Fitting an antibody Fv to a PqqD family protein

This site asks a binder to cover hydrophobic side chains while accommodating the charged and polar groups among them. The target, a PqqD family protein from the Bacteroidota/Chlorobiota group, presents a helical face that mixes phenylalanine and leucine with lysine, arginine, glutamate and glutamine, bordered by strands and loops. All structures and binding outcomes here are computed and would need testing in the lab.

Target sequence: MPLSFKERKQILKTTNTLELTPVKLQADEVDDENLVTIIYPKFKNEIAKKLIVPRLKSADFRIKLEKFGSAVWMNMDGRKKVHEIIKIVSNEFGDELIQSEERVIKFIFQLYEQKLISFNEINR

Starting Fv: VH: EVQLVESGGGLVQPGGSLRLSCAASGFTSGLYQIHWVRQAPGKGLEWVASITEQLGNMSYADSVKGRFTISADTSKNTAYLQMNSLRAEDTAVYYCAREELNLSFYQDDTTLQYWGQGTLVTVSS VL: DIQMTQSPSSLSASVGDRVTITCRASQSIFEFLAWYQQKPGKAPKLLIYSGSTLQSGVPSRFSGSRSGTDFTLTISSLQPEDFATYYCQQDLFLPYTFGQGTKVEIK

Co-folded model of the target and the binder:
Amino acid sequence: MPLSFKERKQILKTTNTLELTPVKLQADEVDDENLVTIIYPKFKNEIAKKLIVPRLKSADFRIKLEKFGSAVWMNMDGRKKVHEIIKIVSNEFGDELIQSEERVIKFIFQLYEQKLISFNEINR
Amino acid sequence: EVQLVESGGGLVQPGGSLRLSCAASGFTSGLYQIHWVRQAPGKGLEWVASITEQLGNMSYADSVKGRFTISADTSKNTAYLQMNSLRAEDTAVYYCAREELNLSFYQDDTTLQYWGQGTLVTVSS
Amino acid sequence: DIQMTQSPSSLSASVGDRVTITCRASQSIFEFLAWYQQKPGKAPKLLIYSGSTLQSGVPSRFSGSRSGTDFTLTISSLQPEDFATYYCQQDLFLPYTFGQGTKVEIK
């Protein structure tokens, strides 16, 4: 049921980014200050995991988000669309977060390009 | 002092292969994306491929997909571009460029800040 | 893919002239555009990122501006060392795409 590379590219090529529904692909940890750390496995292949990971200091790479990125990440519940997340984060931070639409959209595509999230609309 | 040095360019016949290297030094710890950008003689810049060193995530231009493979060896601070099934239109100077990947809204959104000096690939009979 | 249309393809100007180069994106890229300078035989050098932010060490005679999908690089007083080709590039998402370049020639 996964969409082909060409099909995913076509869906994302549509200009309506605001109607996409982000879905987390990685685990996370949240600290006492509501800052998110995304937990990225160093090896996805089960055979490589068994052969290599026991010889490493850590099985994962940890990506710490600052407060704006943490708020965006925590609002990705698999149900909210991008425009809804922008509204929530903009209301939370007010004037502290300038150009919120532009910044959230760029951040979301960075997360997607790094396989930290996908979108419901292309997970079929 | 930060530095990127490309190597591995040369003359090759159509259908042949080359492997380019991009050795990095002087960079601090961090999440980095390595890009290959090429420039045909007398032409503009064309993005070719990228890899996020620590995560292994790769992307390719349609023009090279299936023929080129980007990889990285973080223990050697080196990225590679394996180029197979080379064509005359692949003739170009190949630059590596390095981008700090900031998952931050306001910090240091400098895109392709660091560039090597390039290595020439000539595909000719 | 986002197409970047750059104009003019070339221009000639005298030292001291004000020079403008424009770049149009085929869709909204917000402010996520960079400008590069490239001299013959050299790698591109980042001048401006995020549409208008000057890279460290770049002379203040360089500036960038945006109106919608139209971006402008301005050199307020052209110097002999500004002979080069200039490229715009969008960095909203991959694949990164470049304008075709503007060659600036000094009279």

Numbering is sequential along each chain. Binder residues are marked heavy or light, and all others belong to the target. At the start, heavy CDR-H2 covers Y40, F61 and Q114, CDR-H3 reaches the helices around F68 and F107, and the light chain runs from E102 to E113. Each step is compared with the working design, the best so far.

Heavy N57D with light F32M gives a poorer predicted binder. In CDR-H2, heavy N57 hydrogen-bonds to Y40 and Q114; aspartate, which lacks the amide donor, trades those bonds for a salt bridge to K115. In CDR-L1, the light F32 ring lies against E102, R103 and K106, whereas methionine only grazes K106. The new charge pair apparently cannot cover these losses.

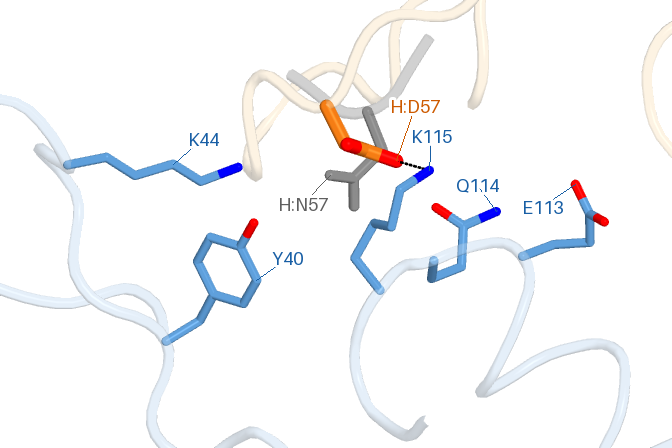
Heavy N57D near Y40, Q114 and K115, with the old side chain gray, the new one orange and target residues blue. In every panel, a dashed line is a polar contact in that particular model; the text follows the consensus of the predictions, so the two can differ.

Heavy S104M with light L94G leaves the score about level. Methionine in CDR-H3 rests against E66, which serine hardly reached, while glycine in CDR-L3 gives up the packing and backbone hydrogen bond to E113. The effects may cancel, or both may be small. The working design stays.

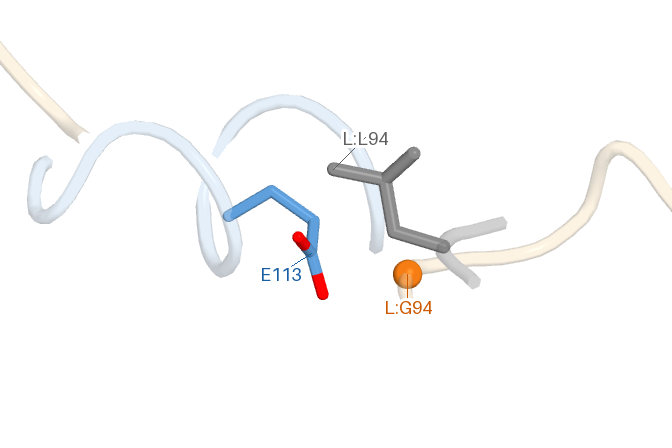
Light L94G beside E113.

Heavy S29I with light F30L is far inferior by the score. Heavy position 29 in CDR-H1 makes no lasting contact with either side chain. Leucine at light 30 keeps I105 but loses E102, and heavy L31 slips off F61. These modest changes do not fully explain so large a drop.

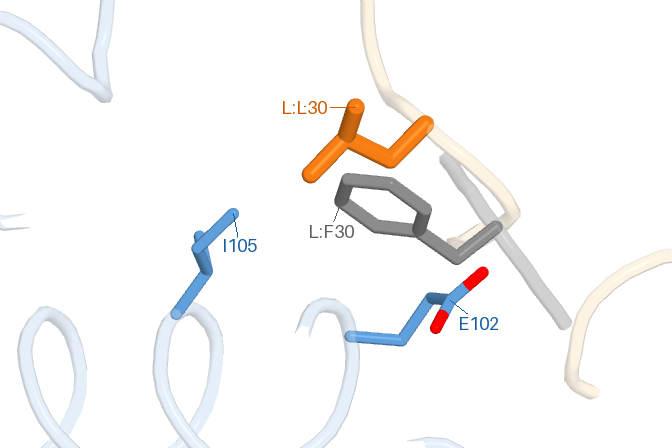
Light F30L with E102 and I105.

Next, heavy L55M/F105H with light F32E is expected to be a much weaker binder. The complex cannot be placed reliably, so only the old contacts are informative. Heavy L55 covered Y40, F61 and I63, heavy F105 sat among F68, V72, L97 and F107, and light F32 lay by E102. Adding polarity to a greasy pocket and an acid beside an acid are both plausible costs.

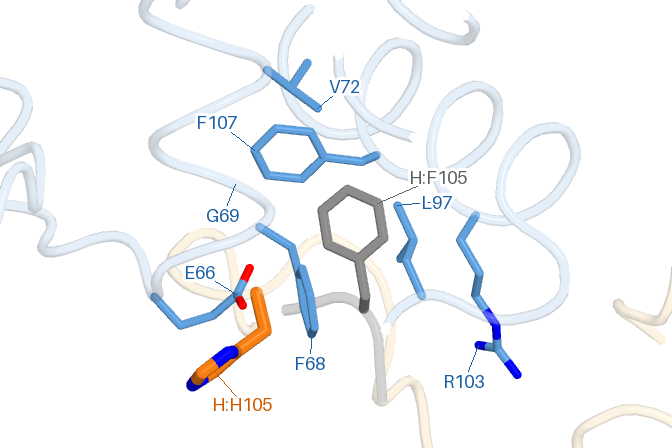
Heavy F105H near F68, L97 and F107, with the variant overlaid on the earlier design's pose.

With heavy F105T and light L92S/L94F, predicted binding is essentially unchanged, and the substitutions are not kept. Threonine gives up much of the pocket but still touches F68 and F107 and hydrogen-bonds to E66. Light S92 loosens its hold on K106, light F94 packs on E113, and light R66 gains a salt bridge to E102. New polar contacts may offset the lost burial.

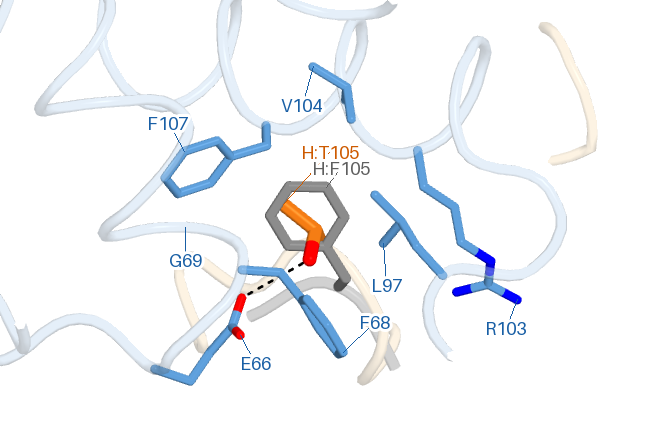
Heavy F105T among E66, F68 and F107.

Heavy N57F/L103F scores about the same as the working design, which stays. In CDR-H3, heavy L103 packed only on Q110, while phenylalanine also reaches I63, F107, L111, Q114 and L116. The ring at heavy 57 keeps its packing but cannot form the asparagine's hydrogen bonds, so a gain at one site may be paying for a loss at the other.

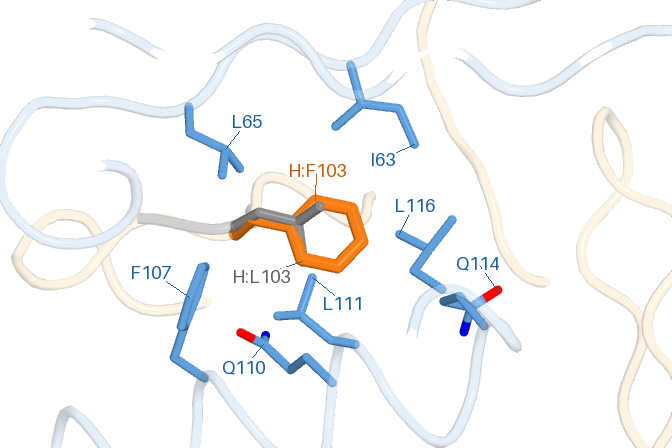
Heavy L103F among I63, F107, L111 and L116.

Light F30D/D91T/F93L makes a much poorer predicted binder. Aspartate at light 30 loses I105 and brings a negative charge against E102. In CDR-L3, threonine keeps the backbone hydrogen bond to K106 without the salt bridge, and leucine still touches F109. Replacing a ring with an acid beside E102 is a likely cost, though it is not tested alone.

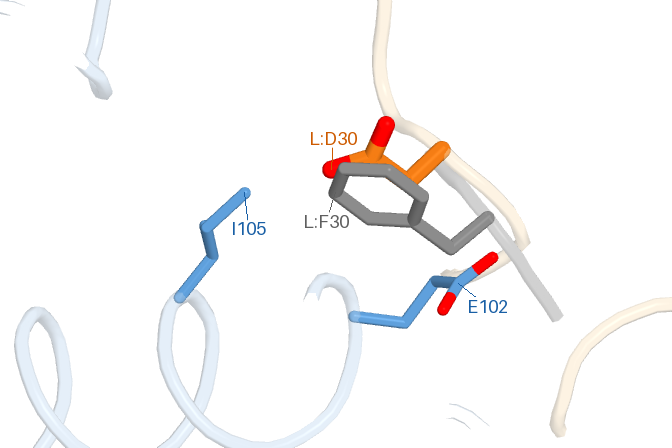
Light F30D next to E102 and I105.

The score falls sharply for heavy Q33H/Q54I/L55F. Histidine in CDR-H1 remains at the edge of Q114, isoleucine still meets F61, and phenylalanine has the same neighbors as leucine did. However, heavy L31 loses F61 and heavy N57 loses a hydrogen bond to Q114. Extra bulk may displace these neighbors, but the contacts explain the decline only partly.

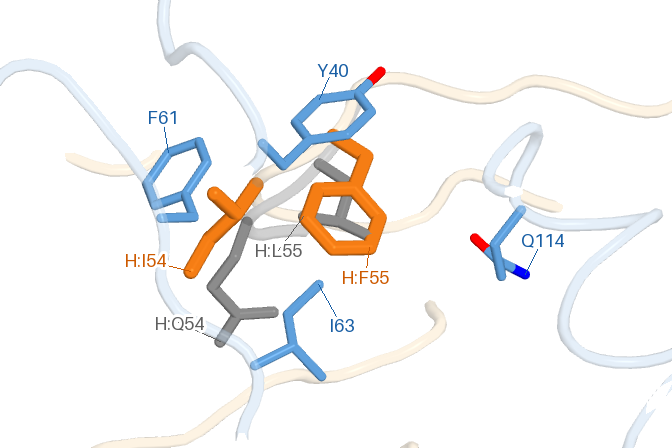
Heavy L55F and Q54I against Y40, F61, I63 and Q114.

Heavy N102T/L103T is expected to bind more weakly. Heavy position 102 loses its faint contact with Q110, and heavy T103 leaves Q110 to touch L65 and hydrogen-bond to the K64 backbone. A small polar side chain probably fills this hydrophobic recess poorly.

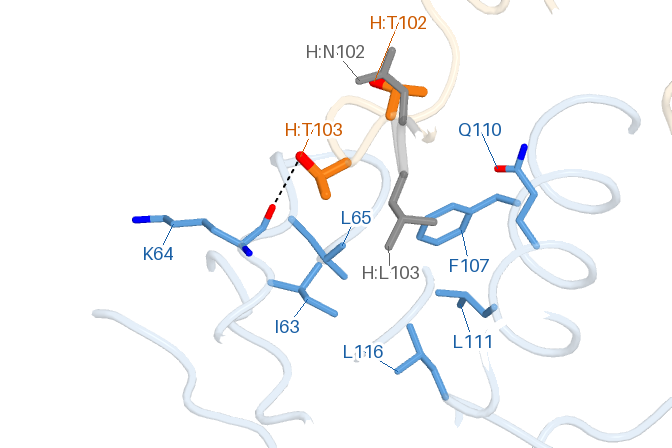
Heavy N102T/L103T near K64, L65 and Q110.

Heavy Q107S with light D91Y is superior by the score and becomes the working design. Heavy position 107 in CDR-H3 stays clear of the target. Tyrosine at light 91 keeps the backbone hydrogen bond to K106 and gives up the salt bridge, which is therefore dispensable here. The contacts do not explain the gain; a change in how the loops support each other is one possibility.

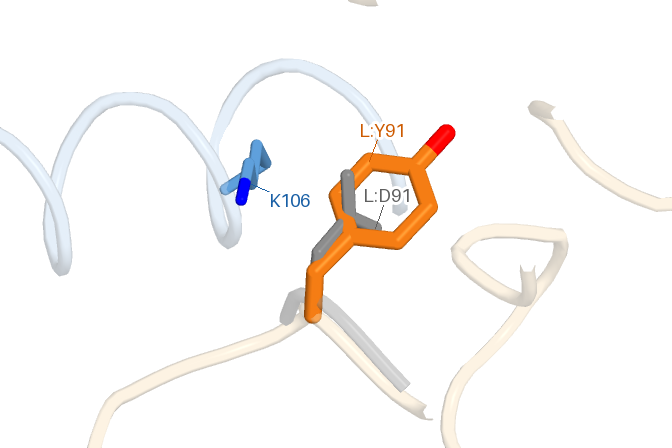
Light D91Y beside K106.

On that background, heavy N57T/L103F is a better predicted binder and is carried forward. Phenylalanine keeps the leucine's contacts with L65, Q110 and L111 and adds I63, F107 and L116. Threonine loses the bond to Y40 but hydrogen-bonds to Q114, and heavy S104 gains a bond to E66. Compared with heavy N57F/L103F, this suggests value in filling the recess while keeping a polar partner for Q114, although the backgrounds differ.

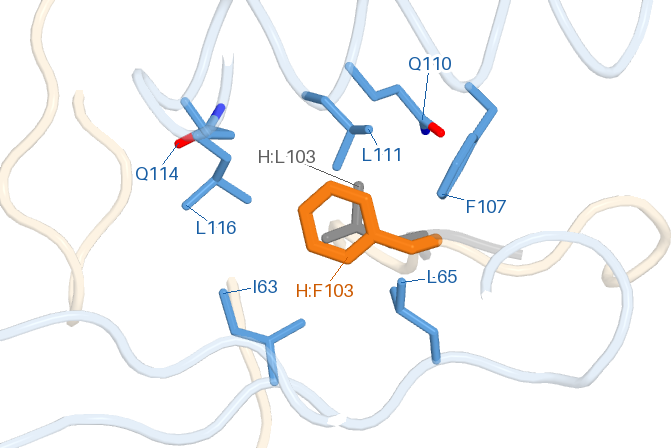
Heavy L103F with I63, L65, F107, L111 and L116.

Heavy L55I/L101R is inferior by the score. Isoleucine retains only packing on Y40, losing F61, I63, Q114 and the backbone bond to Y40. Arginine in CDR-H3 shifts from Q114 to Q110 without finding a salt bridge. Isoleucine branches closer to the backbone than leucine, which may keep it from spanning this patch.

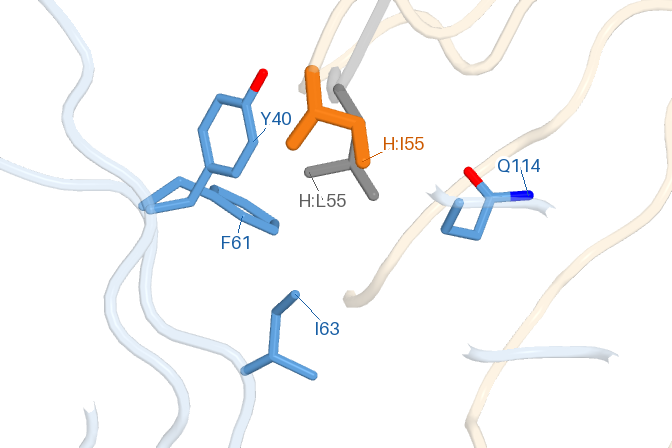
Heavy L55I near Y40, F61, I63 and Q114.

Combining heavy T110K with light F30L/F93P yields a weaker predicted binder. The CDR-H3 lysine, like the threonine, has no lasting target contact. Light L30 loses I105, proline loses F109, and light L92 also leaves F109. The salt bridge from heavy D109 to K106 disappears too, so the grip on this helix seems to loosen at several points.

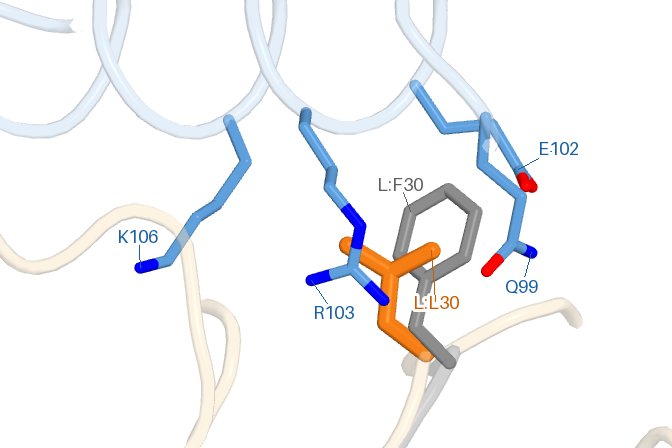
Light F30L near E102 and R103, with the old binder overlaid on the new pose.

Heavy N102L with light F30L/F93R comes out roughly even and is not adopted. Heavy 102 loses its backbone bond to Q110, and light R93 leaves F109. This time light L30 settles against Q99, E102 and R103, while heavy S104 gains a backbone bond to K106. The light-chain rings at 30 and 93 thus appear replaceable when other contacts compensate.

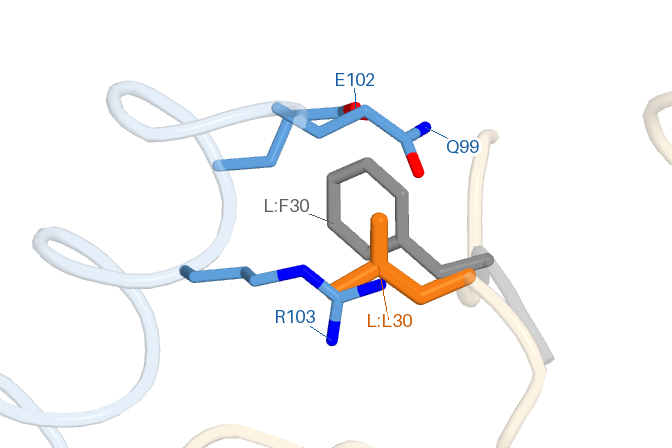
Light F30L by Q99, E102 and R103, with the old binder superimposed on the new pose.

Heavy Q33R/S104N with light E31W is expected to be a stronger binder and takes over as the working design. Arginine forms a salt bridge to E113, where glutamine only brushed Q114. Asparagine swaps a hydrogen bond to E66 for packing. In CDR-L1, tryptophan removes an acid near E102 and lies across Q99, E102 and R103. Better charge matching and broader coverage are plausible causes, though their shares cannot be separated.

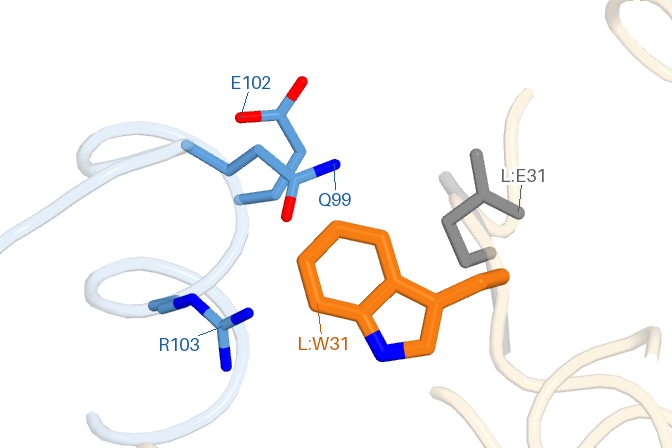
Light E31W against Q99, E102 and R103.

Predicted binding weakens with heavy L31F/N104M. The CDR-H1 ring moves from F61 to I63, methionine still packs on E66, and heavy F103 exchanges Q110 for Q114. Since methionine at heavy 104 appeared earlier in a neutral step, losing F61 is the more tempting explanation, but it remains an inference.

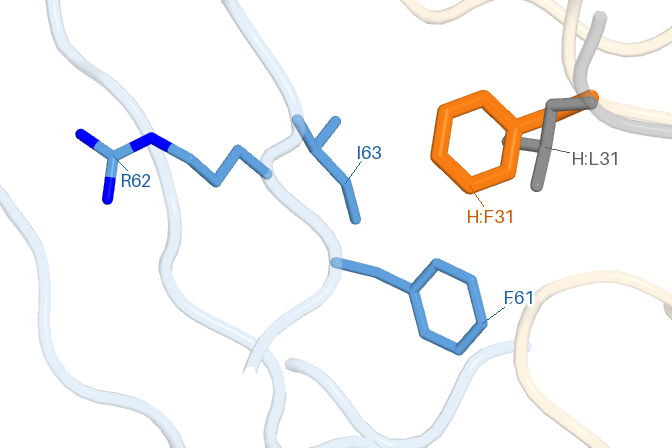
Heavy L31F near F61 and I63.

Heavy L55N with light W31N/L92Y is a far poorer predicted binder. Heavy N55 abandons F61 and I63 and hydrogen-bonds to Q114, while heavy T57 loses its own bond there. Light N31 falls out of contact, and light Y92 keeps K106 but loses F109. Nonpolar coverage shrinks on both chains, which probably outweighs the new bond.

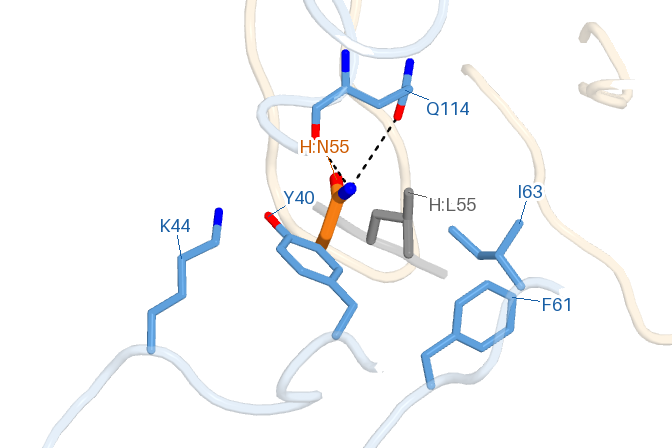
Heavy L55N near Y40, F61, I63 and Q114.

The best design overall carries heavy Q33R/N57T/L103F/S104N/Q107S and light E31W/D91Y. It is far superior to the start by the score, and its interface is modelled with confidence.

Final Fv: VH: EVQLVESGGGLVQPGGSLRLSCAASGFTSGLYRIHWVRQAPGKGLEWVASITEQLGTMSYADSVKGRFTISADTSKNTAYLQMNSLRAEDTAVYYCAREELNFNFYSDDTTLQYWGQGTLVTVSS VL: DIQMTQSPSSLSASVGDRVTITCRASQSIFWFLAWYQQKPGKAPKLLIYSGSTLQSGVPSRFSGSRSGTDFTLTISSLQPEDFATYYCQQYLFLPYTFGQGTKVEIK

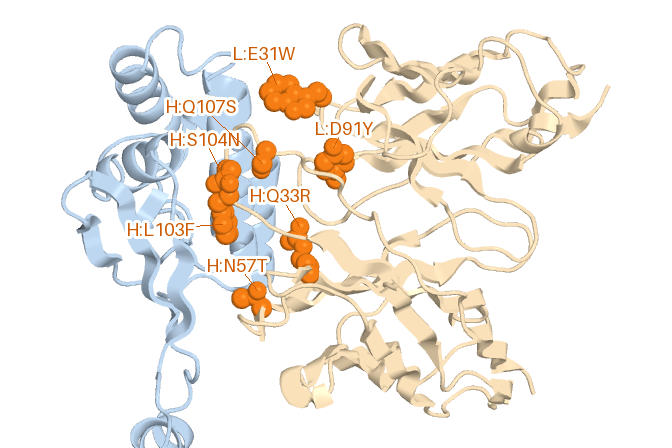
The final complex, with the target pale blue, the binder pale orange and side chains that differ from the start as orange spheres.

The predictions favor hydrophobic side chains fitted to separate patches, bearing in mind that every substitution was tested alongside others. Heavy 103 suits phenylalanine in the recess formed by I63, L65, F107 and L111. Heavy 55 suits leucine across Y40, F61 and I63, and every step replacing it scored lower. Heavy L31 covers F61, while heavy F105 and Y106 cover F68 and L97, although threonine at heavy 105 is tolerated in one combination. On the light chain, large uncharged side chains at 30 to 32 suit the stretch from Q99 to K106, with light L92 and F93 over F109.

Around these patches, the predictions favor a small neutral hydrogen-bonding residue at heavy 57 for Q114, arginine at heavy 33 for E113, and heavy D109 plus the light CDR-L3 backbone for K106. They argue against acids near E102, small polar residues at heavy 55 or 103, extra bulk around F61, and assuming that a new salt bridge will repay lost packing and hydrogen bonds.